The target is a bacterial nucleotidyltransferase domain protein.

Target sequence: MKNKQIKNKKLKSLLPKIENRIRTTFGSKVLKIILFGSYARGDYNSESDVDIFVLINDNNLRKYRKDRVKIITEFLESNNLLLSIRIITADNFSTYKDVIPFYQNVMSQGITLYG

Starting nanobody, numbered sequentially along the chain: EVQLVESGGRLVRTGGSLRLSCAASGRTISSNPVGWFRQAPGKEREVVAAILDEEGDTWHADFVKGRFTISRDNAKNTVYLQMNSLKPEDTAVYYCAATASDSDSGGSGEYWGQGTQVTVSS

Predicted complex (target, then binder):
């Protein structure tokens, strides 16, 4: 009841693993992890990309680039699942959340996995 | 909004080569993952190869390693799949897919082409 019902059984079983890998790999500066896109809207197919929004309290995003690639590769190899991981800084989100519709839609339509 | 159009699928003999193209229109897709998928009759769609980030890091499934190569031409907003040493098992409809987020419109989406048929004959 806390989250929208996710009807795809494969994805539902994988979301905790996705959340855990992101949180443990990126570290303690991760503030929120949110599923968005077709899986959050319910208009997916079985091979749809999985769209993840990560809010992070770190303005140096370059240090997360290789970690993001590593996570994406792991889920491709293990689960035939292509993740799209969008990393947004807390500062950028705070500055633009009232004017960028993408941020508003992620927060209103997304399914919170962590935070 | 992004539109994807696959092209290049046709009938080829075993051992032949083929290049698939996925032309994107609308927004640039260079900063988003893009992948080639395939679906044979009676099978689930499976990922074949992907470009994982804007730096061009790639991934290829084990069943195509050494034979297929994904690449991207950012100036043409086009993704390619070079397919060499084709086998009858590669017969499938091939799709490209990309995610795009449009910060101006607030939308996000997955975009799929309609597919291009590849048939490999013995």
């Amino acid at each position: 009841m806390k989250n929208k019902q996710i009807k795809n059984k494969k994805l539902k079983s994988l979301l905790p693993k996705i959340e855990n890998r992101i949180r443990t790999t990126f570290g303690s500066k991760v503030l929120k992890i949110i599923l968005f896109g077709s899986y959050a809207r319910g208009d997916y197919n079985s091979e749809s990309d999985v769209d993840i929004f990560v809010l992070i309290n770190d303005n140096n995003l370059r240090k997360y680039r290789k970690d993001r690639v590593k996570i994406i590769t792991e889920f491709l190899e293990s689960n035939n699942l292509l993740l799209s991981i969008r990393i947004i800084t807390a500062d950028n989100f705070s500055t633009y959340k009232d004017v960028i519709p993408f941020y508003q839609n992620v927060m209103s339509q997304g399914i919170t996995l962590y935070g | 909004e992004v539109q994807l159009v696959e092209s290049g699928g046709r009938l080829v003999r075993t051992g032949g080569s083929l290049r698939l193209s996925c032309a994107a229109s609308g927004r640039t897709i260079s900063s988003n993952p893009v992948g080639w998928f395939r679906q044979a009759p009676g099978k689930e769609r499976e990922v074949v190869a992907a470009i994982l980030d804007e730096e061009g890091d790639t991934w290829h499934a084990d069943f195509v390693k050494g034979r297929f190569t994904i690449s991207r031409d950012n100036a043409k907003n086009t993704v390619y799949l070079q397919m060499n040493s084709l086998k009858p098992e590669d017969t499938a409809v091939y799709y490209c897919a990309a995610t795009a987020s449009d910060s101006d419109s607030g939308g996000s989406g997955e975009y799929w082409g309609q597919g291009t048929q590849v048939t490999v004959s013995s």

All structures and binding outcomes here are computed predictions, not experimental findings.

What happens if we change proline 33 to isoleucine in CDR1? The mutant comes out behind the starting design, our template, in the prediction. Pro33 rests against the target's Leu82 and Ser84, where its compact ring may fit better than a branched chain. The mutant cannot be placed reliably, so its contacts are unknown.

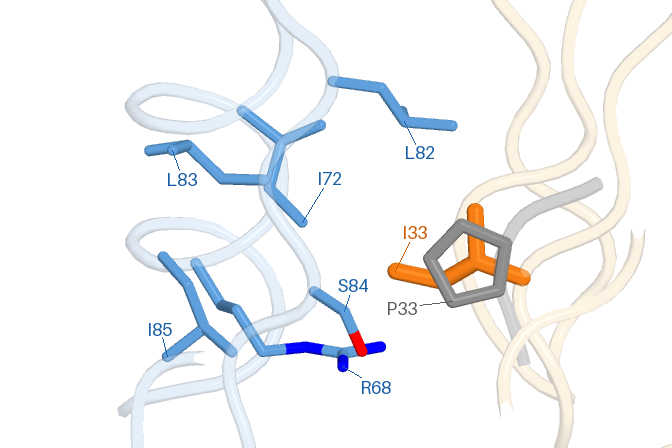
Proline 33 to isoleucine near Leu82 and Ser84, with the old side chain gray, the new one orange and target residues blue. Only one of the repeated predictions is pictured each time, with dashes for its possible hydrogen bonds; the text counts only contacts that most of the models share.

How about serine 103 to tyrosine with glutamate 110 to isoleucine, both in CDR3? The prediction puts this pair behind, without a dependable pose. Ser103 only grazes the target, but Glu110 hydrogen-bonds to target Ser38 and the Asp49 backbone. An isoleucine side chain cannot do that, though either mutation could be responsible.

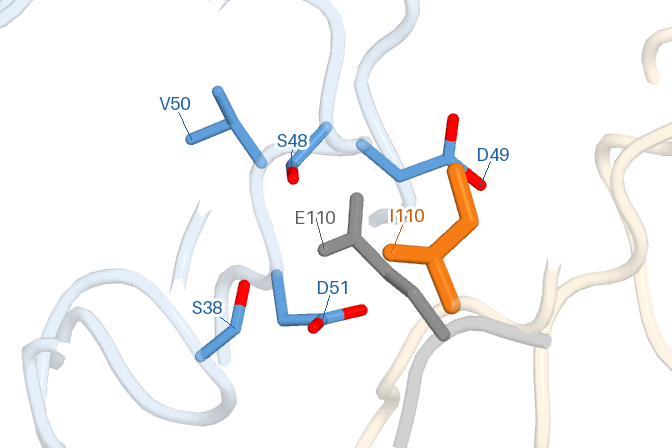
Glutamate 110 to isoleucine, overlaid on the template's pose near target Ser38 and Asp49.

Would glutamate 110 to arginine, with alanine 100 to valine in the same loop, suit the target? This mutant falls behind in the prediction. Glu110 lies near the target's negative Asp49, so a positive charge looks attractive, but swapping it risks its hydrogen bonds. Ala100 has no lasting target contact, and the mutant's uncertain placement leaves the cause open.

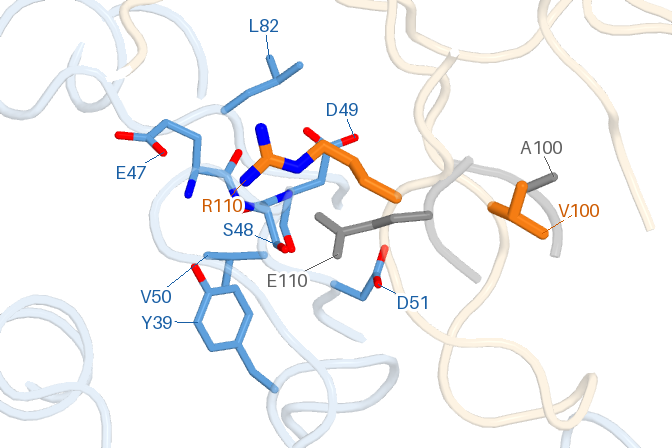
Glutamate 110 to arginine and alanine 100 to valine, overlaid on the template's pose with target Asp49 and Leu82.

What of threonine 99 to tyrosine and serine 103 to leucine in CDR3? Together they come out ahead in the prediction and become the template. Position 99 gives up a hydrogen bond to target Ser84, stays against Asp49 and reaches Leu82. Leu103 settles against the target's Ile100 and Phe102. Added nonpolar contact at either site may explain the gain.

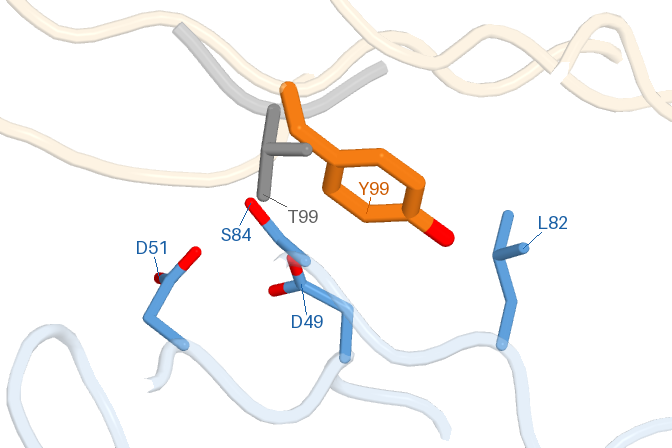
Threonine 99 to tyrosine among target Asp49, Leu82 and Ser84.

Does shortening leucine 103 to valine matter? It moves the design ahead in the prediction and is kept. Valine only brushes target Pro101 and Phe102, and binder Arg45 loses its salt bridge to target Glu47. However, Tyr99 gains contact with the target's Val50 and Leu83, and the binder's Gly109 backbone bonds to target Asp51. The loop may be seating better.

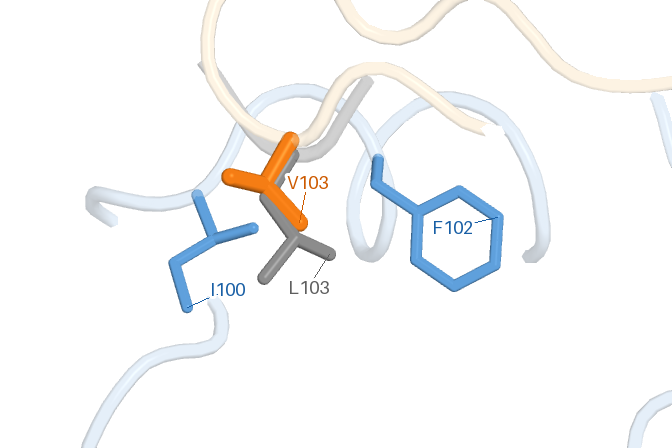
Leucine 103 to valine beside target Ile100 and Phe102.

What does glycine 109 to tyrosine do, further along CDR3? The mutant lands far behind in the prediction. In place of glycine's backbone bond to target Asp51, tyrosine meets Ile72 and hydrogen-bonds to Thr73, with the nanobody in a different pose. The original arrangement probably cannot accommodate the ring.

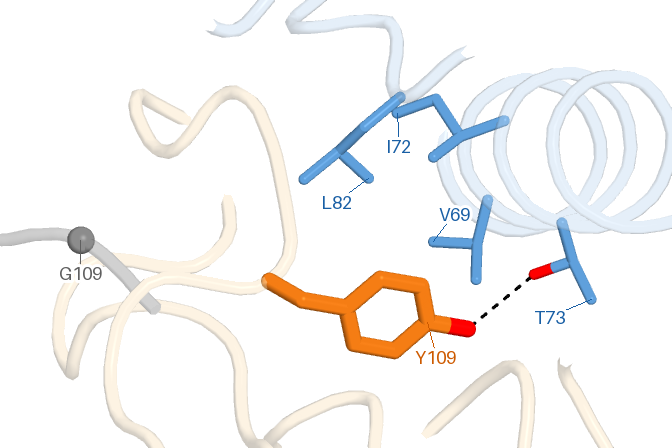
Glycine 109 to tyrosine near target Ile72 and Thr73, with the template overlaid on the mutant's pose.

And serine 101 to valine, also in CDR3? This mutation comes out ahead in the prediction and joins the template. Serine hydrogen-bonds to target Arg86 and touches Phe102, while valine lies against both. Nonpolar contact with the arginine's stem and the aromatic ring seems to outweigh losing that bond and another between binder Ser108 and target Asp51.

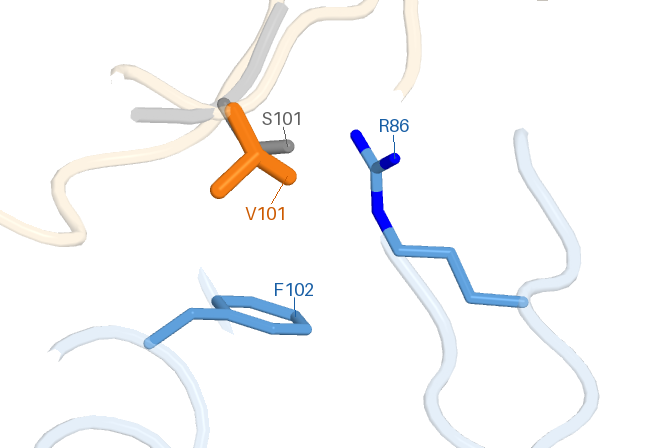
Serine 101 to valine beside target Arg86 and Phe102.

How does proline 33 to serine fare? It ends up behind in the prediction. Serine keeps contact with target Leu82 and bonds to the Leu83 backbone, but leaves Ser84. Polar contacts appear elsewhere, while binder Val101 and Arg45 lose their packing against target Arg86 and Glu47, respectively. Taken with isoleucine, this suggests that proline's shape or rigidity matters.

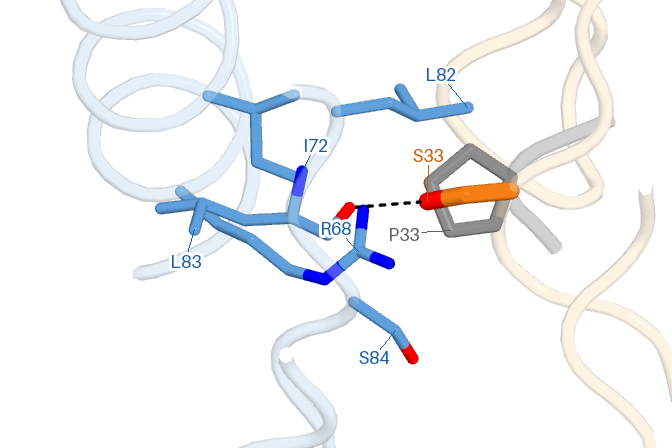
Proline 33 to serine near target Leu82, Leu83 and Ser84.

What if we combine tyrosine 99 to asparagine with valine 101 to tyrosine? The prediction places the mutant far behind. Tyr99 spans the target's Asp49 to Asp51 and Leu82 to Ser84 segments, hydrogen-bonding to the backbones of Val50 and Leu82. Asparagine reaches only Asp49 and Ser84. Tyr101 retains contact with target Arg86 and Phe102 and bonds to Arg86, so position 99 is the likelier cause, though the pair cannot prove it.

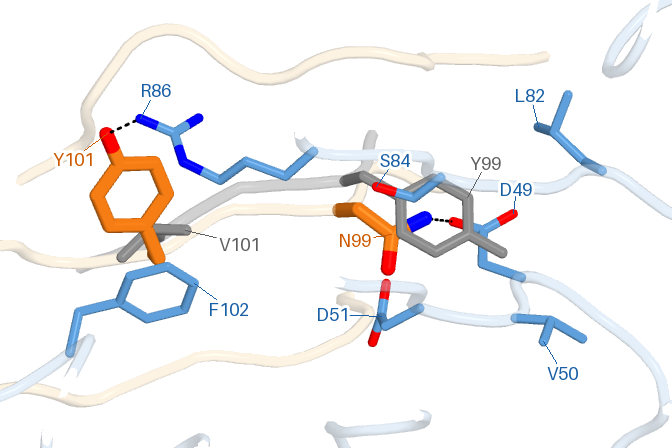
Tyrosine 99 to asparagine and valine 101 to tyrosine, with target Asp49, Leu82, Arg86 and Phe102.

What does reverting tyrosine 99 to threonine do alone? It sets the design behind in the prediction. Threonine hydrogen-bonds to target Asp49 and Asp51 and touches Ser84, but misses Val50, Leu82 and Leu83. This isolates a benefit of tyrosine, probably its reach across both segments.

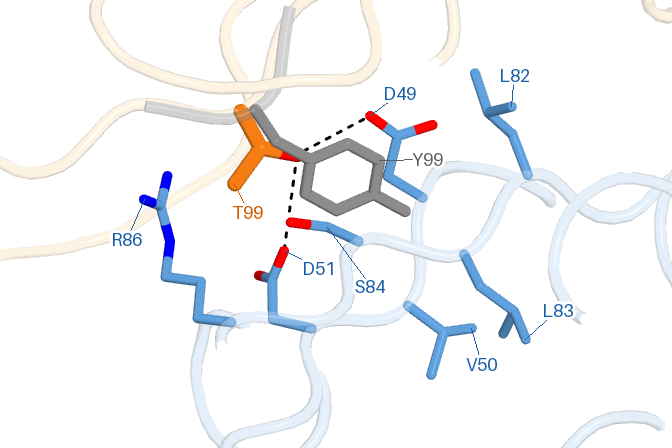
Tyrosine 99 to threonine among target Asp49, Asp51, Leu82 and Ser84.

In CDR2, what follows from leucine 52 to threonine? The mutant drops far behind in the prediction, with no trustworthy placement. Leu52 only skims target residues including Val69, Ile72 and Leu76, so its contacts hardly explain so large a loss. It may shield this greasy surface or support its own loop.

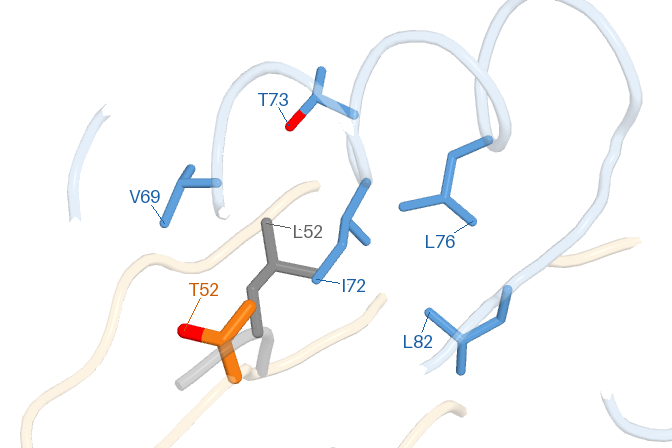
Leucine 52 to threonine, overlaid on the template's pose near target Val69, Ile72 and Leu76.

How do glycine 35 to alanine in CDR1 and aspartate 53 to isoleucine in CDR2 perform? They come out far behind in the prediction, and the pose is unresolved. Gly35 lightly touches target Leu82, and Asp53 sits against Val69. Crowding at the former or lost polarity at the latter is plausible, but the two cannot be separated.

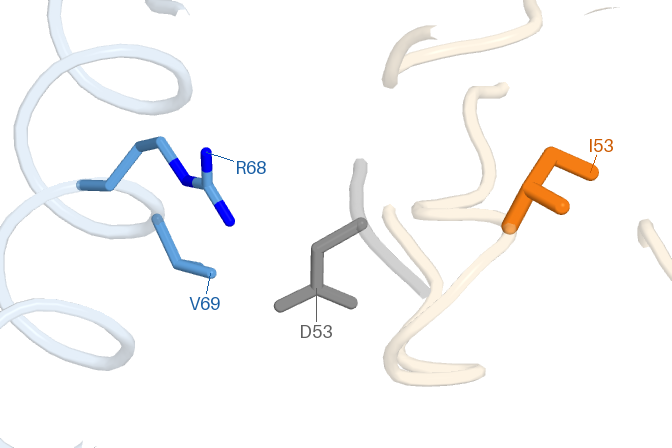
Aspartate 53 to isoleucine, overlaid on the template's pose beside target Arg68 and Val69.

What about aspartate 57 to tryptophan in CDR2, with tryptophan 59 to phenylalanine in the framework? In the prediction, this pair is far behind. Asp57 meets target Val69, while Trp59 covers Leu76 and Glu77. Adding bulk at one site and trimming it at the other may spoil the fit along this helix, though there is no reliable pose to check.

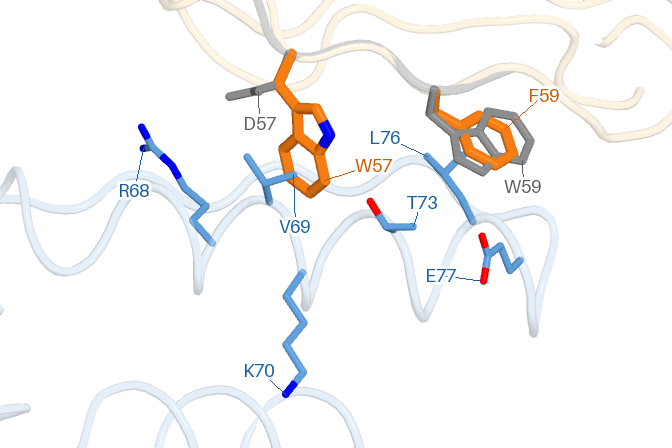
Aspartate 57 to tryptophan and tryptophan 59 to phenylalanine, overlaid on the template's pose along target Val69, Leu76 and Glu77.

Back in CDR3, where does serine 108 to methionine leave the design? Far behind in the prediction. Methionine keeps serine's contacts with target Phe36 and Phe102 and adds Asn105. Yet binder Tyr99 loses its packing against target Val50 and Leu82, and binder Arg45 against Glu47. A longer side chain apparently fits locally while unsettling the wider interface.

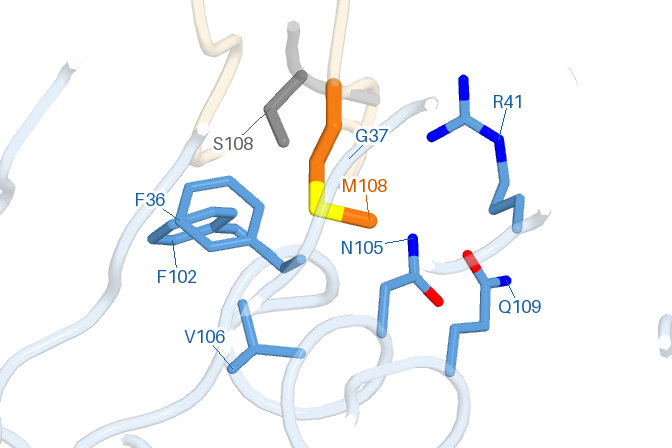
Serine 108 to methionine near target Phe36, Phe102 and Asn105.

What results from pairing tyrosine 99 to threonine with valine 103 to tyrosine? The mutant comes out behind in the prediction. Tyr103 lies against target Ile100 and Phe102 and forms a backbone hydrogen bond with the latter, while Thr99 reaches only Asp49 and Ser84. The new contacts do not appear to make up for losing Tyr99.

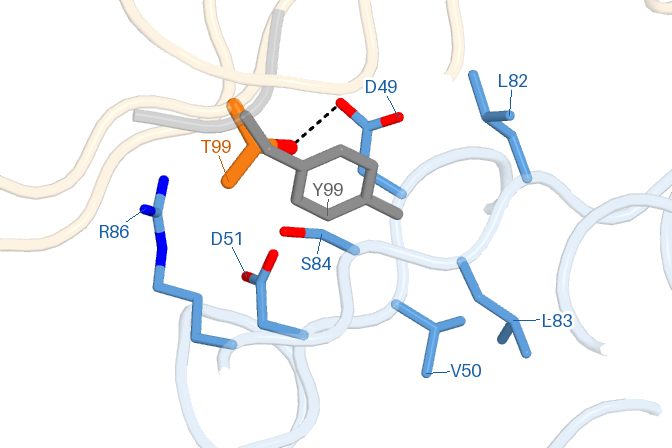
Tyrosine 99 to threonine near target Asp49, Val50, Leu82 and Ser84.

How does glycine 109 to methionine compare with the template? The prediction leaves it far behind. Glycine sits lightly by target Asp49 and Asp51. Methionine finds no stable partner, and binder Tyr99 loses its bonds to the target's Val50 and Leu82 backbones. As with tyrosine here, a large side chain probably distorts the loop's seating.

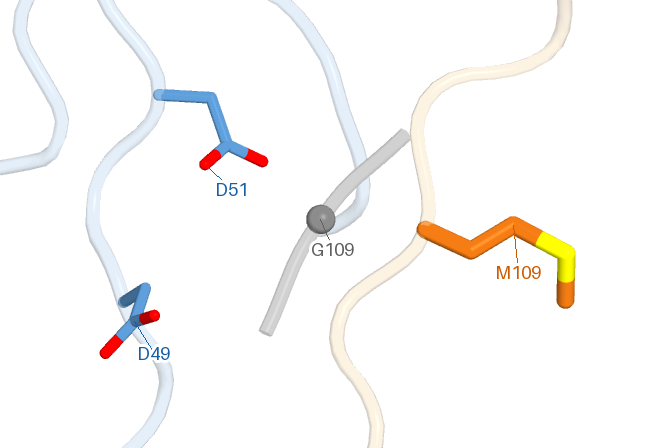
Glycine 109 to methionine beside target Asp49 and Asp51.

The best design carries threonine 99 to tyrosine, serine 101 to valine and serine 103 to valine, and comes out far ahead of the start in the prediction.

Final sequence: EVQLVESGGRLVRTGGSLRLSCAASGRTISSNPVGWFRQAPGKEREVVAAILDEEGDTWHADFVKGRFTISRDNAKNTVYLQMNSLKPEDTAVYYCAAYAVDVDSGGSGEYWGQGTQVTVSS

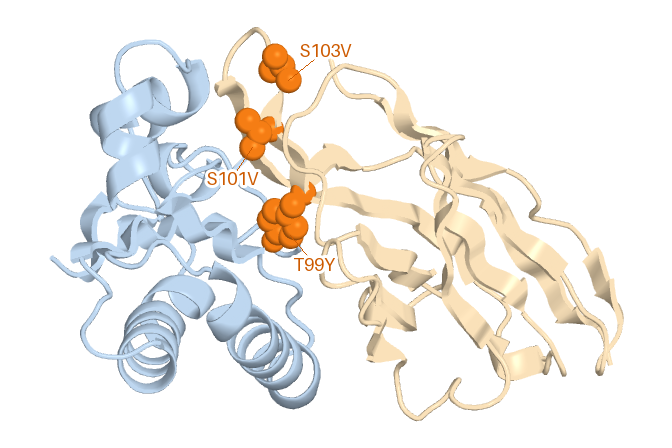
The final complex, with the target pale blue, the binder pale orange and the side chains that differ from the start as orange spheres.

Against this target, the predictions favor a CDR3 with tyrosine at 99, bridging the target's Val50 and Leu82 segments, and a compact nonpolar valine at 101 against target Arg86 and Phe102. They prefer valine to leucine at 103, small residues at 108 and 109, and proline at 33 against target Leu82 and Ser84. Along the target's helix, the favored binder keeps Leu52, Trp59 over Leu76, and a salt bridge from Glu55 to Arg65, although Glu55 is never varied and Trp59, like Glu110, changes only in paired mutations.

The predictions disfavor shrinking Tyr99, replacing Pro33, putting a small polar residue at 52, and adding bulk at 108 or 109. Extra local contact is not expected to improve binding when it costs Tyr99 its hold on the target.